An isoleucine flanked by acidic residues marks this site on an OmpA family protein from Nonomuraea. It lies in a strand that pairs with the first strand of a 72-residue minibinder. All structures described here, and all gains, losses and neutral effects, are computational estimates rather than measurements.

Target sequence, possibly one domain of the protein: MFRSLSVAVALVLSPTPAPSVPELAPDATGPVENLVLPVEDIIGEVESMDGTESETKQGRQVTVALTSDVLFPLNKWQLTAKARQRLRQVAEKVNAEGAGGVVKIEGHTDDQGTDAYNVALSRRRAQAVLQAMRGLLTGPGMTLQAGGYGESRPKLPNIVQGKPVEKNRAKNRRVEIVFTAKQ

Starting binder sequence: MEKTYHAIFKSKLTEEEFELLKKTGIDVIQKENMIVFLMKDGDNYELIIIKEFPSEEEWEEYIKENGIDLNQ

The predicted pose of the binder on its target:
Amino acid sequence: MFRSLSVAVALVLSPTPAPSVPELAPDATGPVENLVLPVEDIIGEVESMDGTESETKQGRQVTVALTSDVLFPLNKWQLTAKARQRLRQVAEKVNAEGAGGVVKIEGHTDDQGTDAYNVALSRRRAQAVLQAMRGLLTGPGMTLQAGGYGESRPKLPNIVQGKPVEKNRAKNRRVEIVFTAKQ
Amino acid sequence: MEKTYHAIFKSKLTEEEFELLKKTGIDVIQKENMIVFLMKDGDNYELIIIKEFPSEEEWEEYIKENGIDLNQ
Repeated sequence: MFRSLSVAVALVLSPTPAPSVPELAPDATGPVENLVLPVEDIIGEVESMDGTESETKQGRQVTVALTSDVLFPLNKWQLTAKARQRLRQVAEKVNAEGAGGVVKIEGHTDDQGTDAYNVALSRRRAQAVLQAMRGLLTGPGMTLQAGGYGESRPKLPNIVQGKPVEKNRAKNRRVEIVFTAKQ
Repeated sequence: MEKTYHAIFKSKLTEEEFELLKKTGIDVIQKENMIVFLMKDGDNYELIIIKEFPSEEEWEEYIKENGIDLNQ
């Protein structure tokens, strides 16, 4: 019986910003128990109650995420009229709060389908959002760049304890609009 | 109109650290107001902790009391 552990208890964050491995997995032994887990990024997030939109802030970097389910029909990349209206509102936010420069539009999928299919789908979706926002941004030197990551950068785990989690998959199916805030 | 509020903590890992954590079973931990999971993107390995707060006031107080300096 050499593996008597591995279930980490949910830890209340103490005065330090990062928990240690003993705090996450108190029964862990060997090299794992000595790991130091420094926090590289601390991000504040506000999310709509239905989970379809969120805004995160990491320093001056702001990310607005919209789920693909509210932007596109299933497995398509043509924006709905409602999606175009919402993207206009996002452009207004970028204009009001952005410092200018590059605005990145990044597409993402859940874990269903092949990697190649998901990269292509997410790229097309990001490009559709770019086209809808073209000409709406007024900040100094603002340019749009679109890219697709397929399933490689999930926001939440698609599968938990061997079971798909549809709520998480829905949040992973998204387009992110990333800009630098003023000040 | 209603919002939820989160603090997201990320710790970058070496591949060795990631595999050690995965071996111990710290690949996903989910609680009522917190989720901890490992993430890999190519050669980038991370441990991610997401904590949810019931209100904006509690979220703001948590940020303040823990001295989190996101901008240096």

In the starting model, binder residues 2 to 10 form backbone hydrogen bonds along target residues 40 to 49, and binder Phe9 and Ile68 rest against that isoleucine, target Ile42. The binder's first helix meets target Pro31, Val32 and Leu35, while its third strand meets target Arg153, Pro154 and Pro157. Each candidate carries substitutions in the binder and is compared with the incumbent, the best design so far.

Model output for p.Ile68Val indicates improved binding to the target. In the loop after the binder's second helix, isoleucine lies against target Ile42, whereas the shorter valine only grazes it. This reduced contact does not explain the gain. The candidate becomes the incumbent.

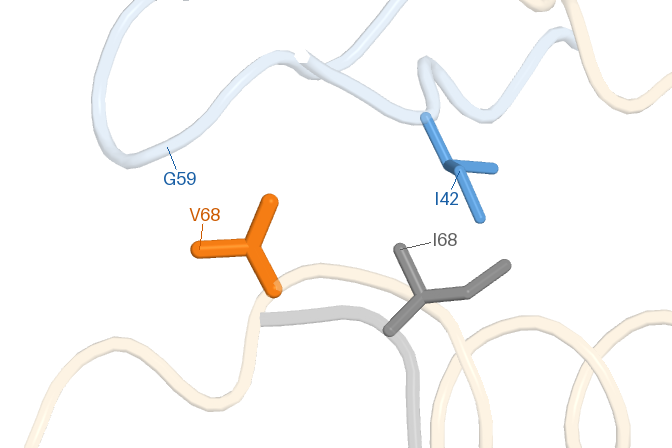
The p.Ile68Val site, with the old binder laid onto the new pose, shows the old side chain in gray, the new one in orange, and target Ile42 and Gly59 in blue. Dashes in these pictures mark polar contacts in a single prediction; only those that persist from model to model count as bonds in the text.

Here p.Ile63Leu is predicted to keep binding steady. Both isomers sit in the second helix at the fringe of target Ile42 and Gly44, so moving the side-chain branch probably has little to act on. The incumbent stays.

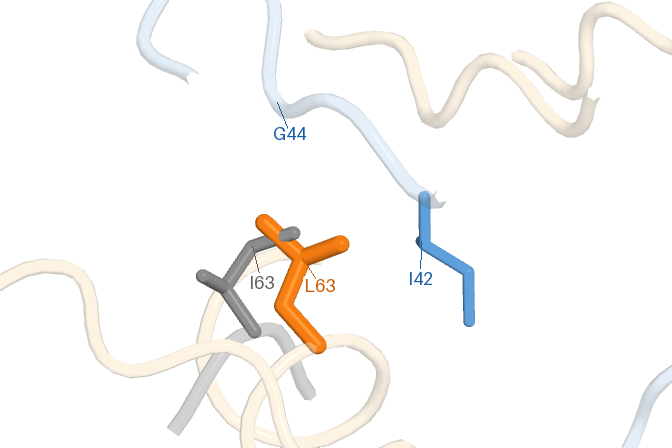
Substitution p.Ile63Leu is shown beside target Ile42 and Gly44.

A change is made to the binder, p.Val36Ala, and the computed outcome for binding is no change. Alanine at this third-strand position still meets target Leu24, as valine does, suggesting that a methyl group suffices for the contact. Valine is retained.

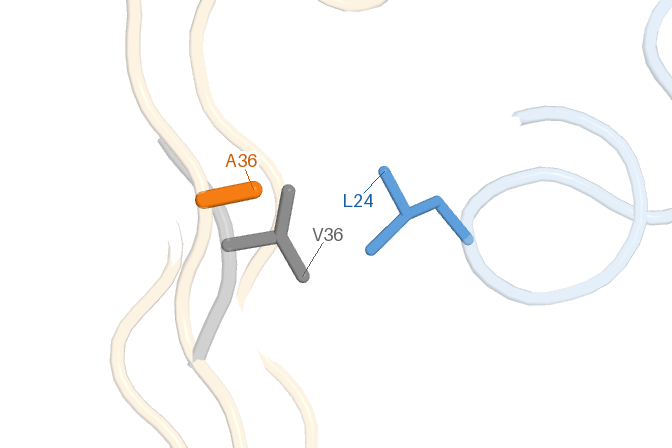
Substitution p.Val36Ala appears with target Leu24.

For p.Glu2Lys, p.Ile26His and p.Phe37Leu together, the model gives unaltered binding. Near the binder's amino terminus, lysine stays against target Met49 but loses the backbone hydrogen bond to it. Histidine in the loop after the first helix contacts target Val32 in place of Ala25. In the third strand, leucine keeps target Pro157 but gives up target Leu156, which binder Met39 picks up. These shifts may offset one another, and none of the substitutions is kept.

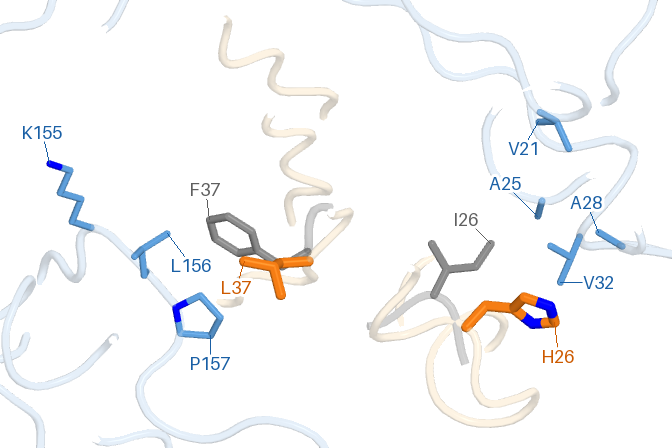
Substitutions p.Ile26His and p.Phe37Leu are drawn near target Ala25, Val32, Leu156 and Pro157.

Here p.Ala7Leu raises predicted binding. Alanine in the pairing strand only skims target Ile42 and Ile43, and leucine extends this light contact to target Gly44. Elsewhere, binder Lys10 gains a backbone hydrogen bond with target Asp41, and binder Val36 and Ile49 reach target Val21, while the first helix loses contact with target Pro31 and Val32. The larger side chain may therefore act indirectly, by adjusting how the chains sit together. This candidate becomes the incumbent.

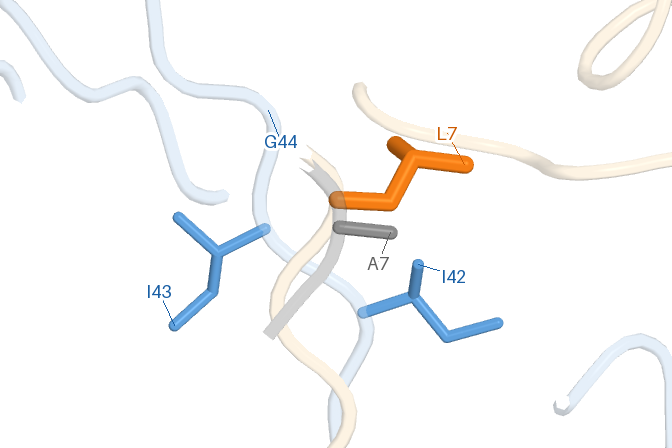
Substitution p.Ala7Leu is shown alongside target Ile42, Ile43 and Gly44.

The binder receives p.Asp41Gln, with no change in expected binding. The third-strand aspartate forms a salt bridge with target Arg153, and neutral glutamine simply lies against that arginine. The charge pair thus appears dispensable, as salt bridges competing with water often are. The incumbent keeps its aspartate.

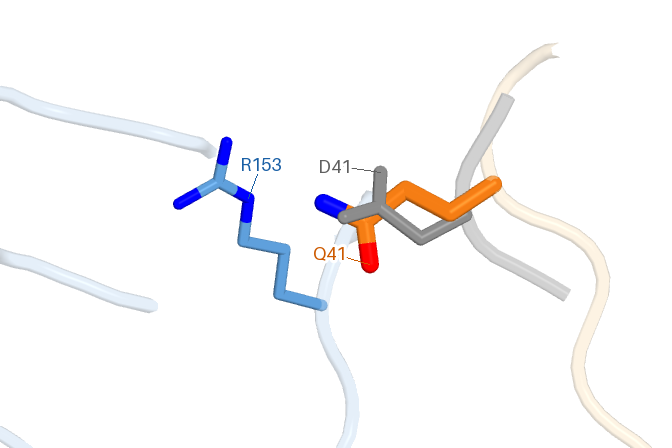
Substitution p.Asp41Gln is drawn with target Arg153.

Model output for p.Leu21Ile shows unaltered binding. Isoleucine in the first helix preserves the contact with target Leu35 and adds target Leu11 and Leu24. However, binder Ser11 parts from target Leu37, and binder Ile26 from target Leu24, so the nonpolar packing may be mostly redistributed. Leucine is retained.

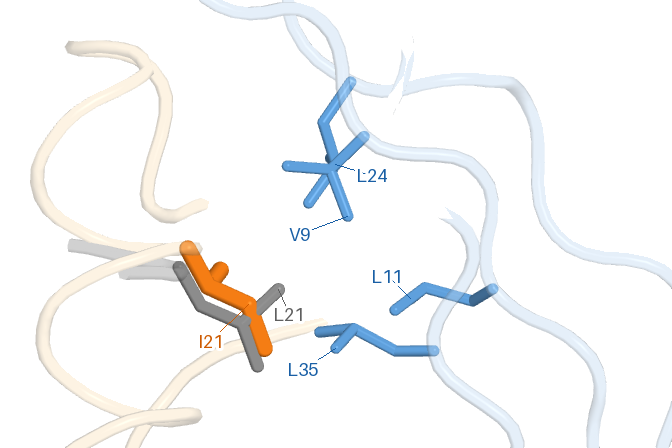
Substitution p.Leu21Ile appears among target Val9, Leu11, Leu24 and Leu35.

Here p.Ile8Met, p.Ile35Val and p.Tyr62Trp jointly keep modelled binding steady. Methionine maintains the first strand's backbone hydrogen bond with target Ile43, and its packing moves from target Glu45 to Ile43. Valine in the third strand touches target Leu156 as well as Pro157. In the second helix, tryptophan lacks the tyrosine's hydrogen bond to the backbone of target Pro17 and finds no lasting partner. The individual effects cannot be separated, and the incumbent stands.

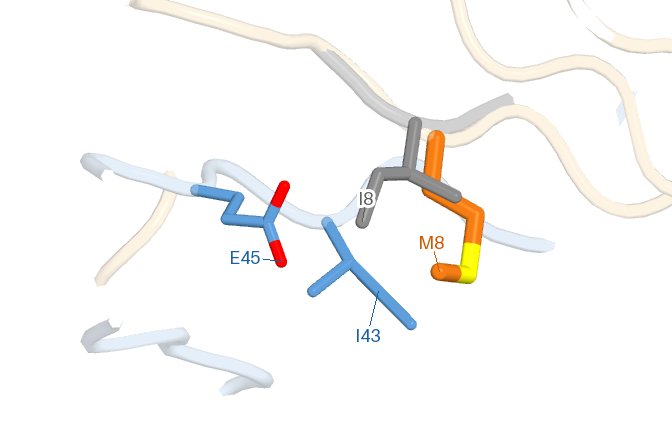
Substitution p.Ile8Met is shown with target Ile43 and Glu45.

The reversion p.Val68Ile is made, and the predicted outcome for binding is no change. The restored loop isoleucine contacts target Ile42, whereas valine in this incumbent reaches both target Ile42 and Pro17. Valine's earlier advantage is not evident here, so it may depend on the surrounding sequence or pose. The incumbent keeps valine.

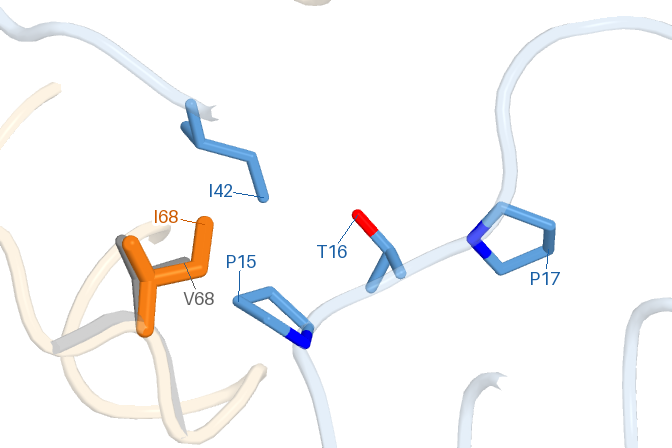
Substitution p.Val68Ile is drawn with target Pro15, Thr16, Pro17 and Ile42.

For p.Thr4Lys, p.Ile26Asp and p.Met39Leu, the model returns unaltered binding. Lysine preserves strand pairing with target Glu47 and adds a hydrogen bond to the backbone of target Met49, but it approaches the like charge of target Lys171. Aspartate in the loop largely gives up the nonpolar contact with target Leu24, while leucine in the third strand sits more closely on target Pro154. Gains and losses plausibly cancel, and the set is dropped.

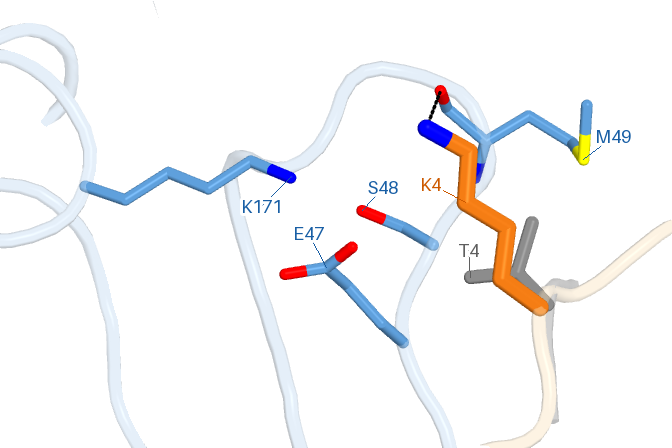
Substitution p.Thr4Lys appears with target Glu47, Ser48, Met49 and Lys171.

Here p.Thr24Ala, p.Val28Gly and p.Val68Ile together raise computed binding. Alanine in the first helix lies against target Val32, whereas threonine meets target Val7 and Val9. Glycine in the second strand gives up valine's packing against target Pro157 and Val160, only brushing target Val160 and Gln161, and nearby binder Gln30 gains a hydrogen bond to target Asn168. The loop isoleucine keeps target Ile42 but not Pro17. The smaller side chains at binder positions 24 and 28 may let the target settle differently, although no single substitution can be credited. All three pass into the new incumbent.

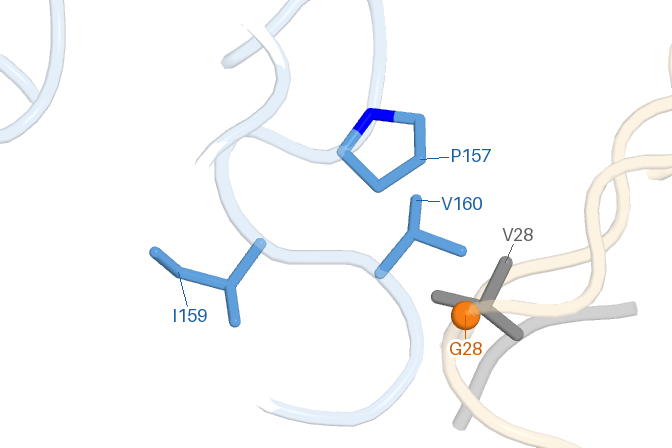
Substitution p.Val28Gly is shown near target Pro157, Ile159 and Val160.

The binder receives p.Gly28Ala, p.Lys31Met and p.Asp41Ala, and the modelled outcome is no change in binding. In the second strand, alanine remains at the edge of target Gln161, and methionine reaches target Pro22 where lysine has no stable partner. Alanine in the third strand removes the salt bridge to target Arg153, again suggesting that this pair is not essential. The incumbent is unchanged.

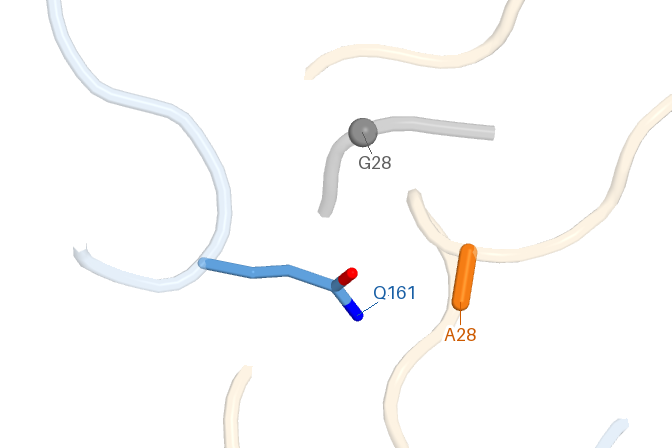
Substitution p.Gly28Ala is drawn with target Gln161, the old binder being laid onto the new pose.

Model output for p.Gln30Leu points to unaltered binding. This second-strand position exchanges a hydrogen bond to target Asn168 for nonpolar contact with target Val160. The neighbouring surface seems to accommodate either chemistry about equally well. Glutamine is retained.

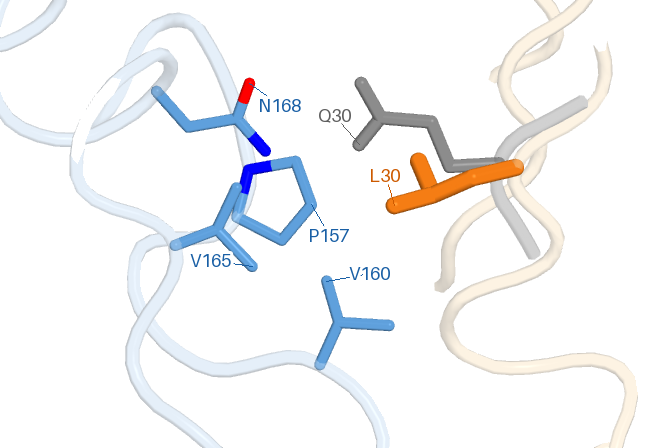
Substitution p.Gln30Leu appears among target Pro157, Val160, Val165 and Asn168.

Here p.Tyr5Phe is expected to keep binding steady. Either aromatic ring extends from the pairing strand onto target Val46, which implies that the tyrosine hydroxyl contributes little. The substitution is not carried forward.

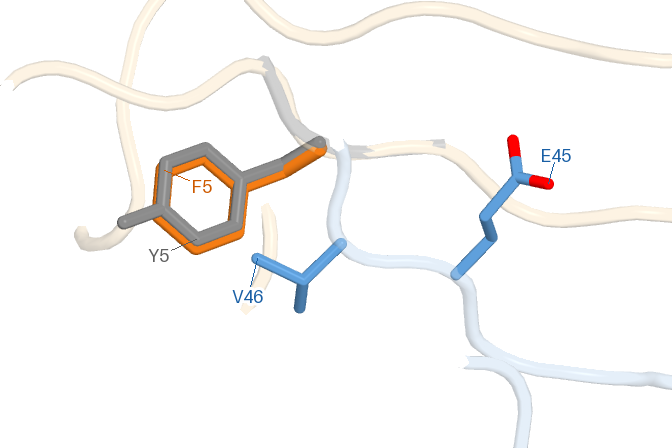
Substitution p.Tyr5Phe is shown beside target Glu45 and Val46.

A change is made to the binder, p.Lys3Val, and predicted binding stays the same. At the start of the first strand, lysine leans on target Val46, presumably through its hydrocarbon stem. Valine, which generally suits strands, keeps that contact and adds target Glu47 without evident benefit. Lysine stays.

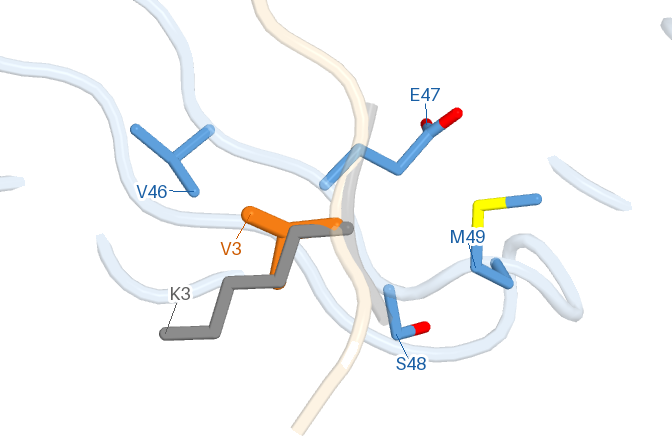
Substitution p.Lys3Val is drawn along target Val46, Glu47, Ser48 and Met49.

Model output for p.Lys10Phe indicates impaired binding to the target. Both residues pair through the first strand's backbone with target Glu40 and Asp41 and touch target Ile43, and phenylalanine also presses against target Asp41. No lost contact accounts for the decline. A plausible cause is that a bulky nonpolar ring suits these acidic neighbours poorly compared with a flexible, positively charged chain. The incumbent keeps lysine.

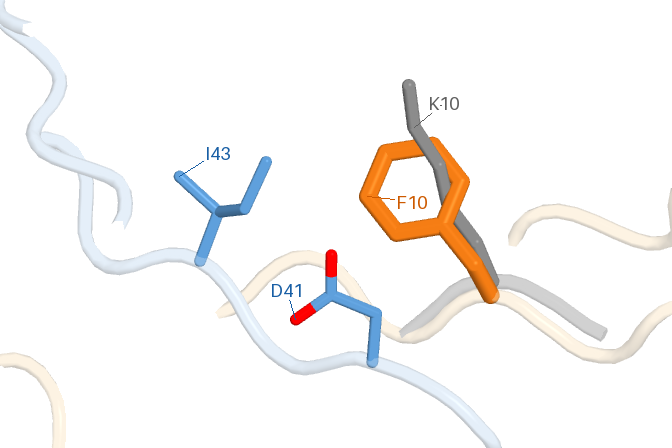
Substitution p.Lys10Phe appears with target Asp41 and Ile43.

Here p.Tyr5Phe, p.Glu17Met and p.Gln30Glu keep computed binding steady. Phenylalanine again covers target Val46, and methionine in the first helix settles against target Leu35, which the original glutamate scarcely reaches. The new glutamate in the second strand loses the hydrogen bond to target Asn168. The added nonpolar contact may balance that loss, and the set is not adopted.

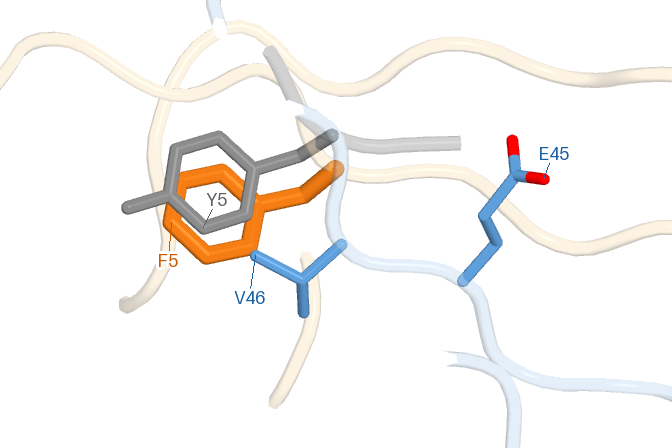
Substitution p.Tyr5Phe is drawn in this candidate with target Glu45 and Val46.

The binder receives p.Lys10Pro, p.Ser11Ala and p.Ile35Glu, and the predicted outcome for binding is no change. Proline, which has no amide hydrogen, keeps the first strand's backbone bond to target Glu40 but loses that to target Asp41. Alanine replaces serine's hydrogen bond to the backbone of target Pro38 with packing against target Pro38 and Val39. Glutamate in the third strand leaves target Pro157 for a salt bridge with target Lys167. A positive charge at binder position 10 thus seems unnecessary in this combination, although the other substitutions may compensate. The incumbent stands.

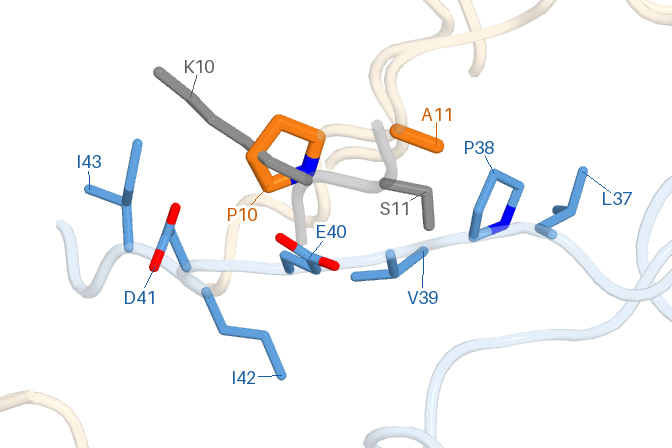
Substitutions p.Lys10Pro and p.Ser11Ala are shown along target Leu37 to Ile43.

The best design overall carries p.Ala7Leu, p.Thr24Ala and p.Val28Gly, with binder position 68 returned to its starting isoleucine. It ranks far above the starting design in the predictions, and its interface is modelled with confidence.

Final binder sequence: MEKTYHLIFKSKLTEEEFELLKKAGIDGIQKENMIVFLMKDGDNYELIIIKEFPSEEEWEEYIKENGIDLNQ

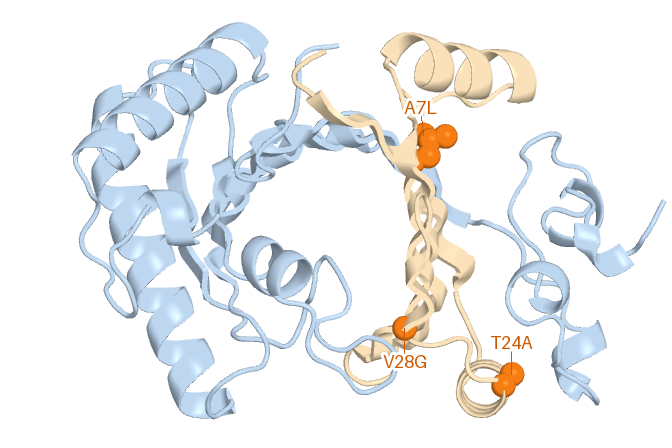
The whole final complex is shown with the target in pale blue, the binder in pale orange, and the side chains that differ from the start as orange spheres.

The predictions favor a binder that pairs a strand with target Glu40 to Met49 and surrounds that pairing with nonpolar contacts. On this strand, the best design places an aromatic ring at binder position 5 over target Val46, with tyrosine and phenylalanine serving alike. Binder His6 hydrogen-bonds to target Glu45 and binder Phe9 covers target Val39 and Ile42, although neither is varied here. Leucine is preferred to alanine at binder position 7, and either isoleucine or valine at binder position 68 can accompany target Ile42.

Beyond the strand, the modelled interface rests on binder Leu20, Leu21 and Ala24 against target Pro31, Val32, Leu35 and Leu37, and on binder Ile35, Phe37 and Met39 against target Pro154, Leu156 and Pro157. Small residues at binder positions 24 and 28 are favored, on evidence from a combined change only. The polar links to target Arg153 and Asn168 appear replaceable, and extra peripheral contacts do not reliably raise predicted binding. The clearest thing to avoid is phenylalanine, and by inference similar nonpolar bulk, at binder position 10, where the predictions favor keeping lysine beside target Glu40 and Asp41.